# Editing a nanobody against a DUF4440 domain-containing protein

The starting design is a nanobody that sits across a patch of helices and loops on its target, a DUF4440 domain-containing protein. All structures and binding outcomes described here are computed, not measured.

Target sequence: MVGYDSEAVAQQIRAEFDRYEAALVGNDVAALIGFFRPDAQAIRMMTGSGLYGIEEIANFRKTRDATDMARDLLRVEIRVLAADIAVATAEYRRTGSGLNGAQTQVWQRGPEGWKIACAHVSLEG

Starting nanobody: QGQLVESGGGLVQPGGSLRLSCADAGDLFRYFYMAWYRQAPGKERELVARISTDGSPKYADFVKGRFTISRDNAKSTLYLQMNSLKPEDTAMYYCARLGFGGERIEDAYWGQGTRVTVSA

The two are predicted to dock like this:
Amino acid sequence: MVGYDSEAVAQQIRAEFDRYEAALVGNDVAALIGFFRPDAQAIRMMTGSGLYGIEEIANFRKTRDATDMARDLLRVEIRVLAADIAVATAEYRRTGSGLNGAQTQVWQRGPEGWKIACAHVSLEG
Amino acid sequence: QGQLVESGGGLVQPGGSLRLSCADAGDLFRYFYMAWYRQAPGKERELVARISTDGSPKYADFVKGRFTISRDNAKSTLYLQMNSLKPEDTAMYYCARLGFGGERIEDAYWGQGTRVTVSA
């Protein structure tokens, strides 16, 4: 809405991004699933394929090999698009393998808080 | 996602108690906000209580401390303890898995319902 404070939204999204990052590094499966909108509209893309809906995302998190999840954040950018929509992007390097990656997260505010509506992760192969 | 199946409804006298249960057949129960709604004849469905993934409850004003919502994530089961029941509590009670819109009925996934009748 015209009267929203984009700096405040950006700060909220940075806080959510940091919580997601901590959950990712610690492989907190329940938290990682809970960051996504809990319905069929959630999307997580990866190189060559995608996960459509919270069920596929949850199954992926439960079965993923988490041995190389730690990463250094090389650059983080947040763009507020509306009072209830923002984009967070990260460039990163996995500390174990040294592979560079990038991630885009589209955050959407619902009545119960900010959720990831769509994410795309690419990792250098 | 699994089906939601409510149970525990029935006929009870004013002042009585009932415990409603809702079993989620799927394995993703713990990741969803859950709620109980009710619908009396000729009325719209209304929120009774909702509960977050960590167990934090929210109640409709008409509950006034008489009902307690809880969840058991290990058993994939949602509960509603209903005490001090009144005739105006007579309704179909529905378990709901909340979608992104939260309390909007268009966004929820619904169970079949269980009937509660409070009558002398």

Residues are numbered sequentially along each chain, not by an antibody scheme. The nanobody's CDR1 covers the helical side of the site: D27 forms a salt bridge with target K62, L28 rests against target E55 and A58, Y31 against target A30 and I33, and F32 against target P38 and I54. Framework residue Q1 also meets target E55.

On the loop side, binder Y33 contacts target E112, which forms a salt bridge with R50 of CDR2. From CDR3, F100 settles among target R37, Q108, R109, G110 and K115, while its backbone hydrogen-bonds to target D39. Each round edits the template, meaning the best design up to that point.

## Round 1: L28S

L28S, in CDR1, scores far below the starting design. The leucine lies against target E55 and A58, whereas the serine variant cannot be placed reliably on the target. Serine is short and polar, so it probably fails to cover the alanine methyl group and the glutamate's hydrocarbon stem. The template keeps L28.

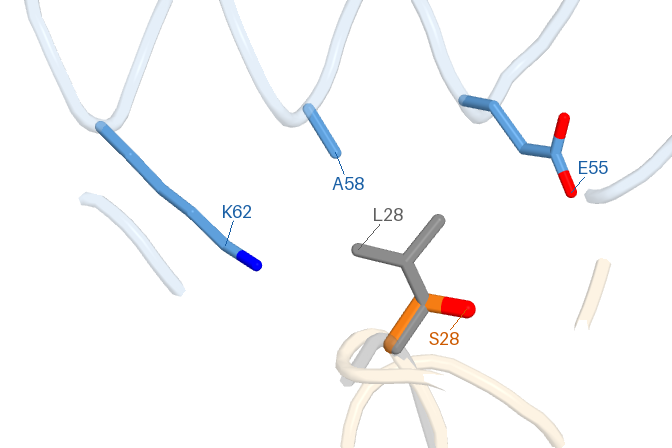
L28S is overlaid on the earlier pose near target E55, A58 and K62, with the old side chain gray, the new one orange and target residues blue. The close-ups each come from a single predicted structure, whose polar contacts are dashed; only those that persist from model to model count as bonds in the text.

## Round 2: F32Y, Y33N, G99I, G101F

Combining F32Y and Y33N in CDR1 with G99I and G101F in CDR3 gives a design that scores far below the template. Beforehand, F32 contacts target P38 and I54, Y33 contacts target E112, and the glycines make little or no contact. No dependable binding mode emerges afterward. A hydroxyl on a nonpolar patch or lost loop flexibility could be responsible, but the edits cannot be separated.

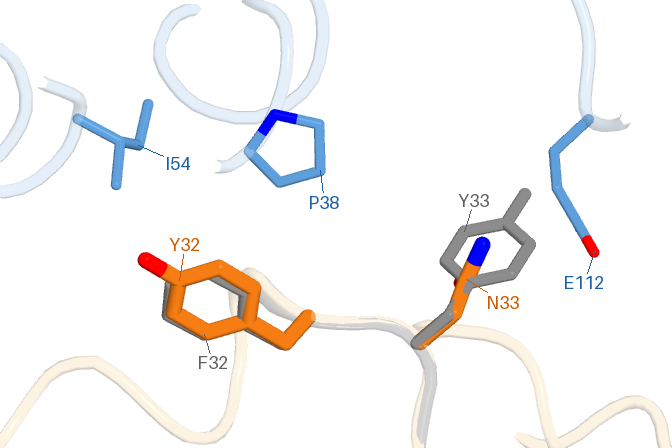
F32Y and Y33N are superimposed on the earlier pose beside target P38, I54 and E112.

## Round 3: G101L

With G101L in CDR3, the design scores above the template. Glycine only grazes target P111, while leucine extends light contact along target Q108, R109, G110 and P111. Elsewhere, binder S52 gains contact with target E112, and binder F100 with target P38. Since the leucine's own contacts are faint, it may help partly by settling the surrounding interface. G101L is carried forward.

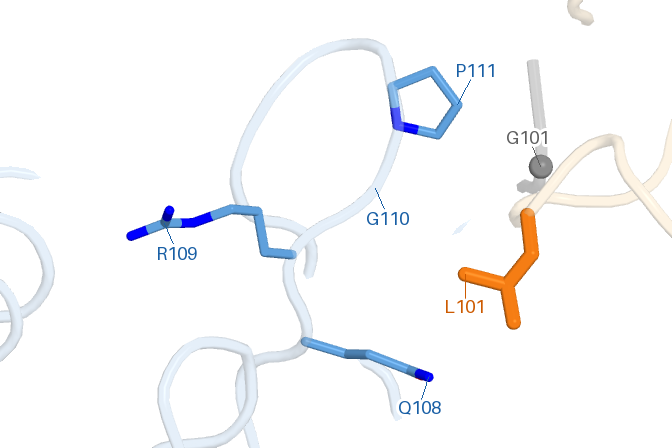
G101L is shown with target Q108, R109, G110 and P111.

## Round 4: R30P, D54S, K58Y, L101Y

The set R30P, D54S, K58Y and L101Y scores below the new template. Y101 replaces leucine's light, distributed contact with a hydrogen bond to target Q108. In CDR1, proline loses the arginine's marginal contact with target A30, while CDR2 positions 54 and 58 have no consistent target contact before or after. The new hydrogen bond is evidently not enough to favor the set.

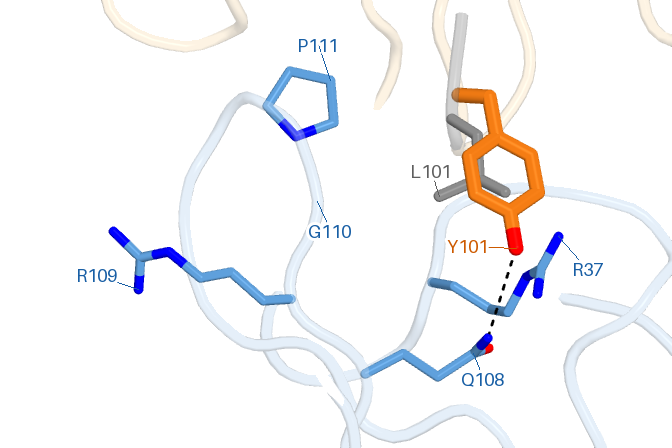
L101Y appears beside target R37 and the stretch from Q108 to P111.

## Round 5: Y31M, G99N, F100Q, L101Q

Together, Y31M, G99N, F100Q and L101Q score far below the template. There, Y31 lies against target I33 and G34, and F100 fits between the target segments around P38 and G110, with G99 and L101 making only light contact. The variant's placement is uncertain. Trading both aromatic rings for flexible chains plausibly removes important packing, though neither loss is tested alone.

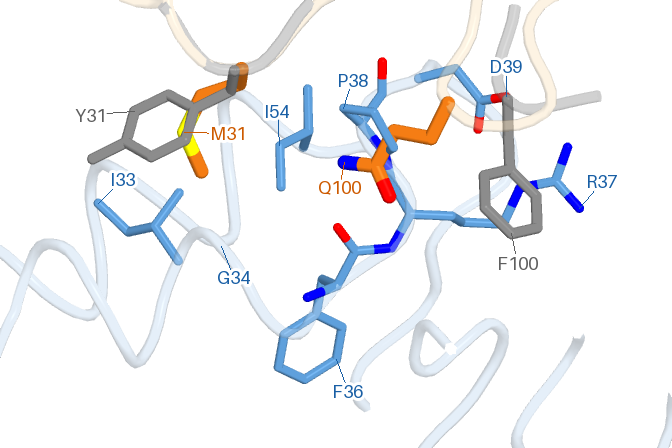
F100Q and Y31M are mapped onto the earlier pose, with target residues including I33, G34, R37, P38 and D39.

## Round 6: L101W, E103G, I105P, E106R

A CDR3 carrying L101W, E103G, I105P and E106R scores below the template. Tryptophan meets target P111 more fully than leucine does, and binder R50 gains a salt bridge with target E112. However, binder Y31 loses target G34, and binder S52 loses target E112. Positions 103, 105 and 106 make no persistent contact in either design, so any effect from them probably comes through loop shape or charge.

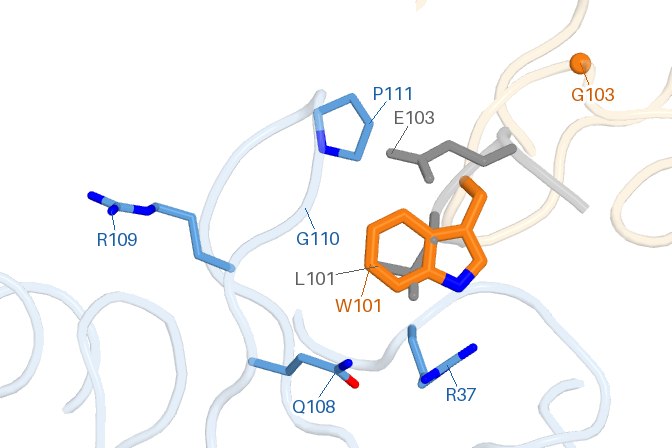
L101W and E103G are drawn with target R37 and Q108 through P111.

## Round 7: Y33L, S52T, T53S, D54S

Y33L in CDR1, joined by S52T, T53S and D54S in CDR2, scores above the template. Where tyrosine spans target P111 and E112, leucine rests on P111 alone, a reasonable match between nonpolar surfaces. Binder R50 now reaches that proline too.

Around target E112, T52 preserves the serine's contact, S53 keeps the backbone and side-chain hydrogen bonds while shedding threonine's packing, and S54 comes just within reach. This round cannot apportion the gain. All four edits join G101L in the template.

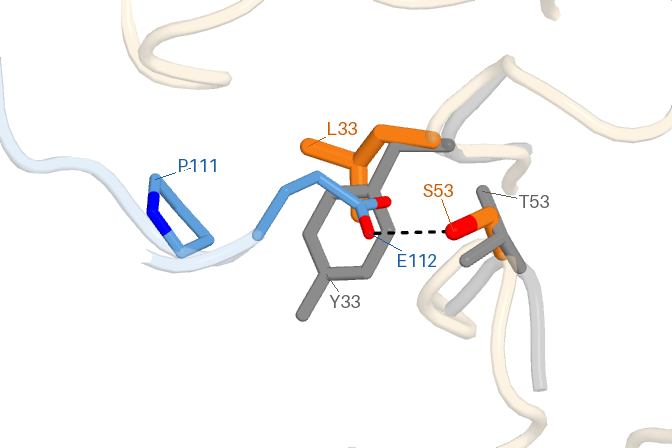
Y33L and T53S are shown next to target P111 and E112.

## Round 8: L33W

The single edit L33W scores far below the updated template. Tryptophan retains leucine's contact with target P111 and adds packing and a hydrogen bond with target E112. Meanwhile, binder R50 leaves P111, binder T52 leaves E112, and binder S53 loses its backbone hydrogen bond to E112. The bulky ring seems to make its own contacts at the expense of CDR2.

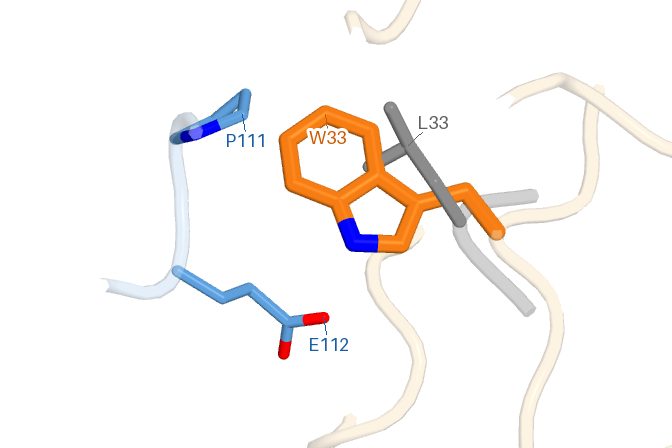
L33W is seen alongside target P111 and E112.

## Round 9: L33A, T52S, S53T, L101F

With L33A, T52S, S53T and L101F, the nanobody scores far below the template. Binder positions 33 and 50 both lose target P111, and A33 and S52 only skim target E112. T53 keeps the hydrogen bonds to that glutamate and adds packing, while F101, like leucine, touches the target lightly, here at R37, Q108 and P111. Thinner coverage of the target's P111–E112 loop is a plausible contributor.

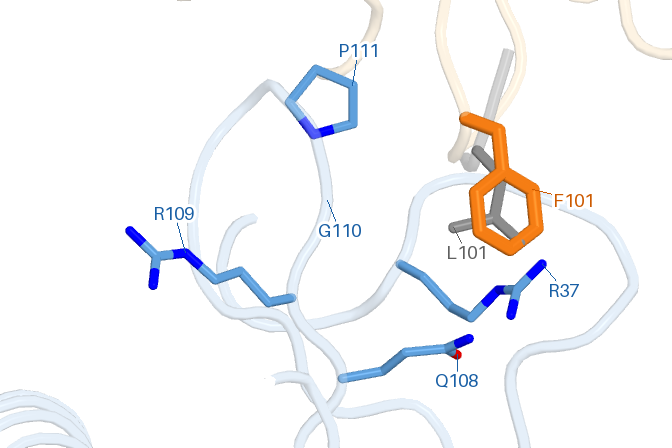
L101F is displayed with target R37, Q108, R109, G110 and P111.

## Round 10: T52V, S53G, S54N, G99R

The variant bearing T52V, S53G, S54N and G99R scores far below the template. In the template, T52, S53 and S54 gather around target E112, and G99 brushes target D39. The variant has no trustworthy docked arrangement. Glycine cannot supply the side-chain hydrogen bond of S53, and arginine may crowd the space beside binder F100, but both explanations are conjecture.

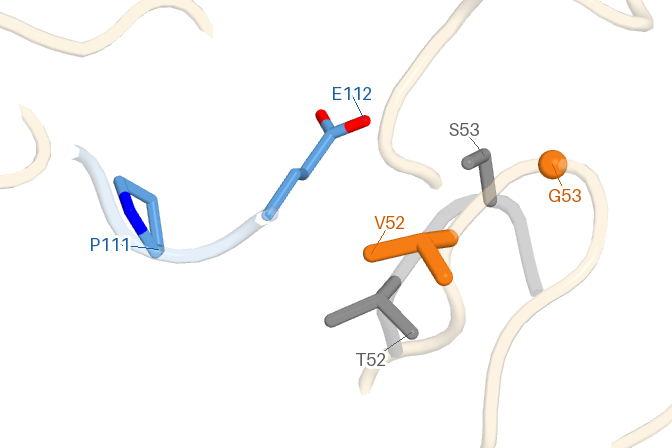
T52V and S53G are overlaid on the earlier pose at target P111 and E112.

## Round 11: R30K, S53T, L98V, L101F

R30K, S53T, L98V and L101F jointly score far below the template. Local contacts change little: K30 still grazes target A30, V98 still grazes target P38, F101 stays peripheral, and T53 adds packing to its hydrogen bonds with target E112. Elsewhere, binder L33 shifts from target P111 to E112, binder R50 loses P111, and binder F100 loses target P38. These indirect losses may explain the drop.

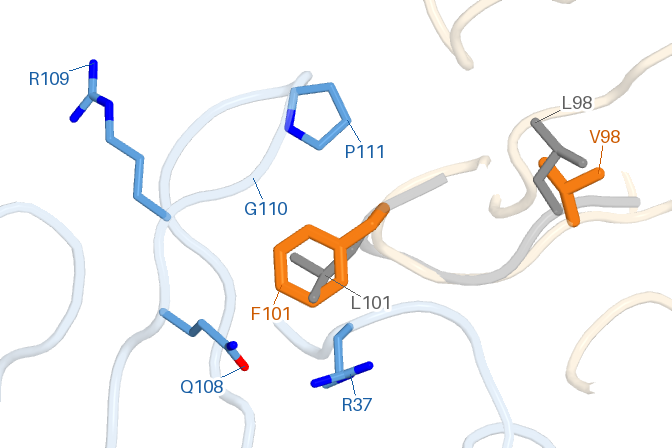
L101F and L98V appear with target R37 and Q108 through P111.

## Round 12: D27Y, L28K, T52L, F100H

After D27Y, L28K, T52L and F100H, the design scores far below the template. Its position on the target is unresolved. The edits remove the charge paired with target K62, the leucine against target E55 and A58, the threonine beside target E112, and the phenyl ring between the target loops. Round 1 suggests that losing L28 could be costly in itself, although lysine is not tested alone.

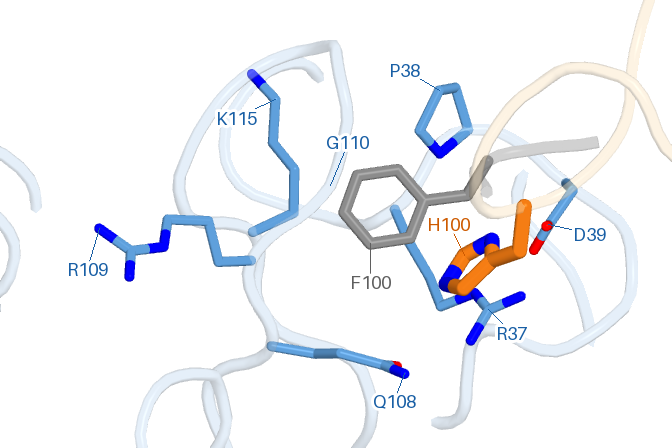
F100H is superimposed on the earlier pose among target R37 through D39, Q108 through G110, and K115.

## Round 13: Y31I, T52Y, S53H, F100D

The combination of Y31I, T52Y, S53H and F100D scores far below the template. Before editing, Y31 covers target A30, I33 and G34 and hydrogen-bonds to the A30 backbone, while T52 and S53 hold target E112. No reliable complex is predicted afterward. Although target R37, R109 and K115 surround F100 with basic residues, a small, charged aspartate probably cannot replace the ring's broad surface. Its share of the loss is unknown.

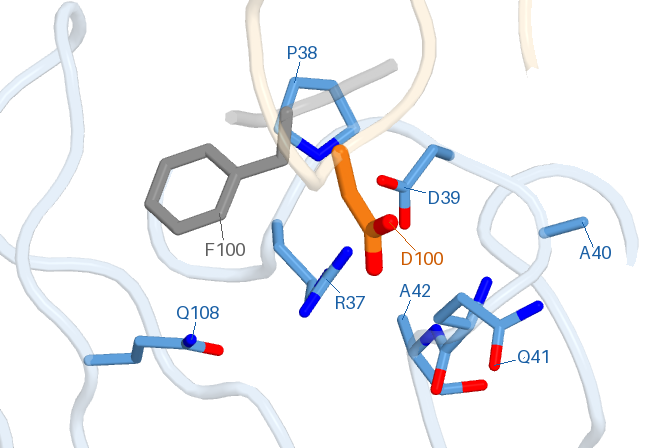
F100D is mapped onto the earlier pose near target R37 through A42 and Q108.

## Round 14: L33A

On its own, L33A scores below the template. Alanine gives up leucine's contact with target P111 and only brushes target E112, and binder R50 also loses the proline. A methyl group appears too short for this position. The drop is smaller than in round 9, suggesting that the other edits there carry a collective cost.

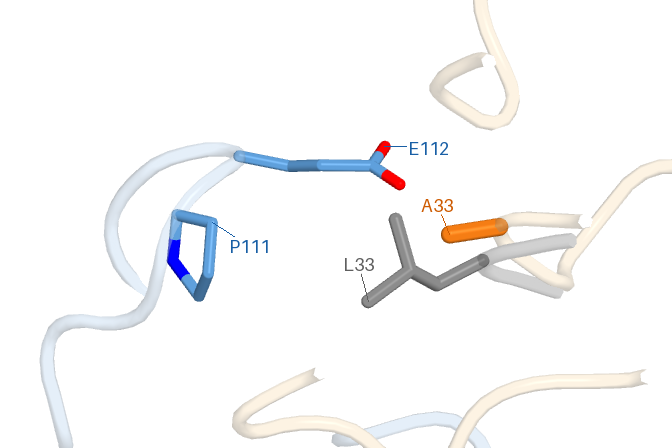
L33A is drawn beside target P111 and E112.

## Round 15: D27T, L33P, S53K, F100N

A design with D27T, L33P, S53K and F100N scores far below the template. The replaced residues supply the salt bridge to target K62, contact with target P111, hydrogen bonds to target E112, and aromatic packing around target P38. The variant finds no convincing placement, which is consistent with disruption across the interface but singles out no edit.

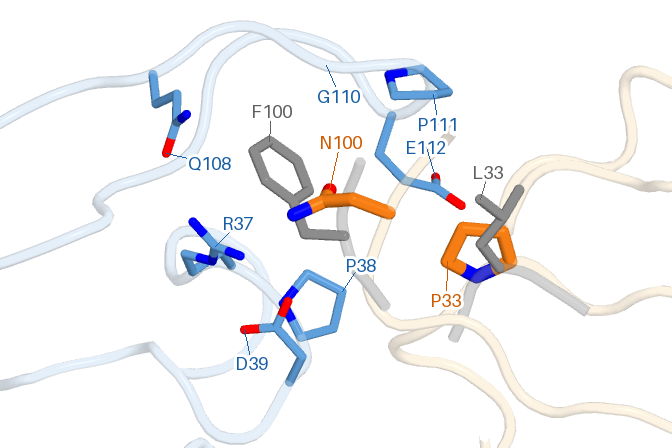
F100N and L33P are overlaid on the earlier pose, with target residues including R37, P38, P111 and E112.

## Round 16: L33Y

L33Y, which restores the starting residue, scores below the template. Tyrosine contacts target E112 as well as P111, and binder T52 and S54 gain hydrogen bonds to E112, while binder R50 loses P111. Extra hydrogen bonds to a glutamate may bring little when they merely replace bonds to water. This reversal isolates position 33 and supports a contribution from leucine in round 7.

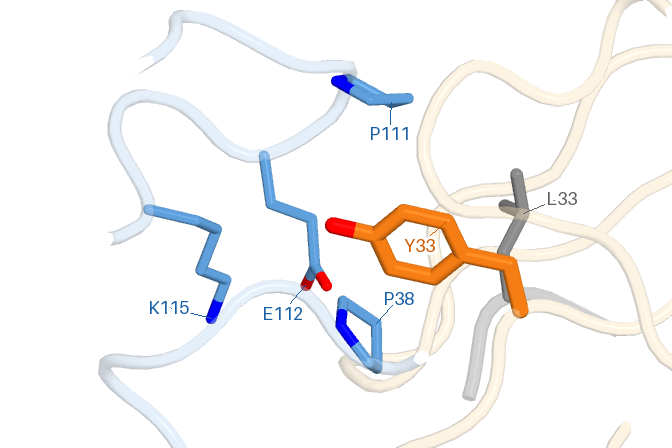
L33Y is shown with target P38, P111, E112 and K115.

## Round 17: R30P, T52S, S53T, L101F

Applied together, R30P, T52S, S53T and L101F score below the template. P30 loses a faint contact with target A30, S52 loosens against target E112, T53 maintains the hydrogen bonds there, and F101 remains in light contact. As in round 11, binder L33 and R50 lose target P111, and binder F100 loses target P38. Both rounds include S53T and L101F, which casts suspicion on the pair without distinguishing between them.

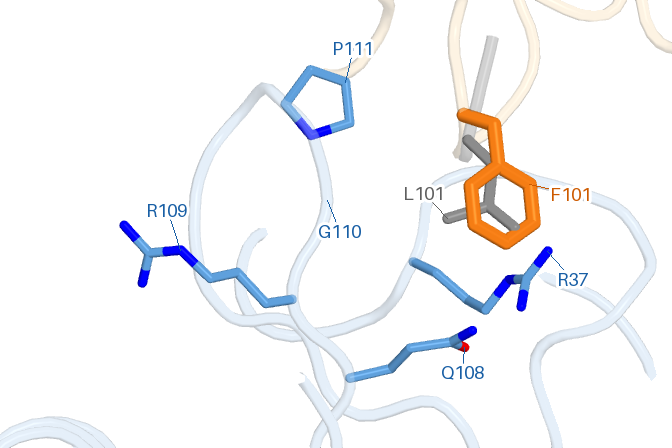
L101F is viewed against target R37 and Q108 through P111.

## Round 18: T52I

T52I, in CDR2, scores about level with the template. Isoleucine preserves threonine's contact with target E112 and also reaches target P111, which binder R50 vacates. The exchange may roughly balance, and it suggests that neither the threonine hydroxyl nor the R50 contact is indispensable. The template keeps T52.

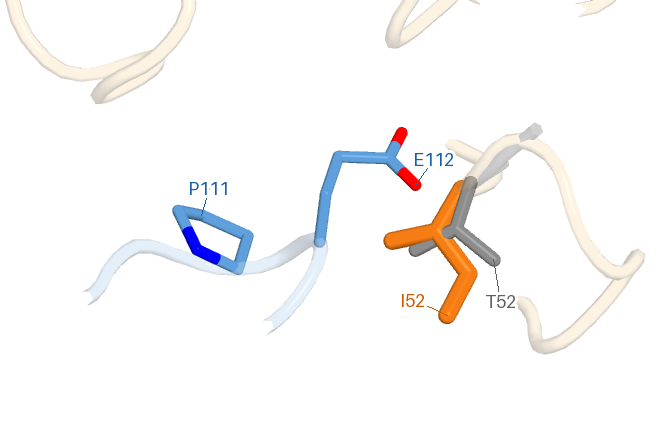
T52I appears next to target P111 and E112.

## The final design

The best design is the one from round 7, carrying Y33L, S52T, T53S, D54S and G101L. It scores far above the starting design, and its interface is predicted with moderate confidence.

Final nanobody: QGQLVESGGGLVQPGGSLRLSCADAGDLFRYFLMAWYRQAPGKERELVARITSSGSPKYADFVKGRFTISRDNAKSTLYLQMNSLKPEDTAMYYCARLGFLGERIEDAYWGQGTRVTVSA

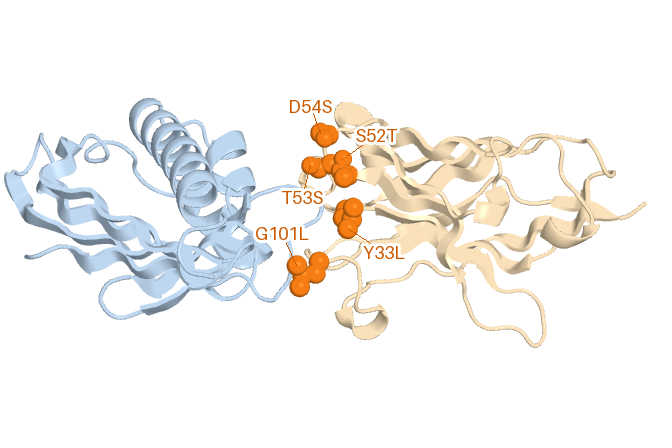
The final complex shows the target in pale blue and the binder in pale orange, with side chains that differ from the start as orange spheres.

## What this target wants from a binder

On the helical side, the predictions favor a hydrophobic side chain at binder position 28, against target E55 and A58, where replacing leucine with serine is very costly. The best design also keeps aromatic Y31 and F32, and acidic D27 opposite target K62. Between the target loops, binder F100 provides broad aromatic packing and a backbone hydrogen bond to target D39. Every variant replacing one of these four residues scores far below its template, though always with other edits present.

At the target's P111–E112 loop, predicted binding is best with a medium-sized aliphatic residue at binder position 33: leucine scores above alanine and tyrosine, and far above tryptophan. Position 52 accepts β-branched threonine or isoleucine, and a small hydrogen-bond donor, serine, serves at position 53. At position 101, leucine is favored over glycine, while aromatic replacements appear only in combinations that score lower.

The predictions argue against making the binder's hydrophobic anchors polar, leaving target P111 uncovered, or adding bulk that displaces CDR2 from target E112. They favor preserving the fit of neighboring loops over adding hydrogen bonds for their own sake.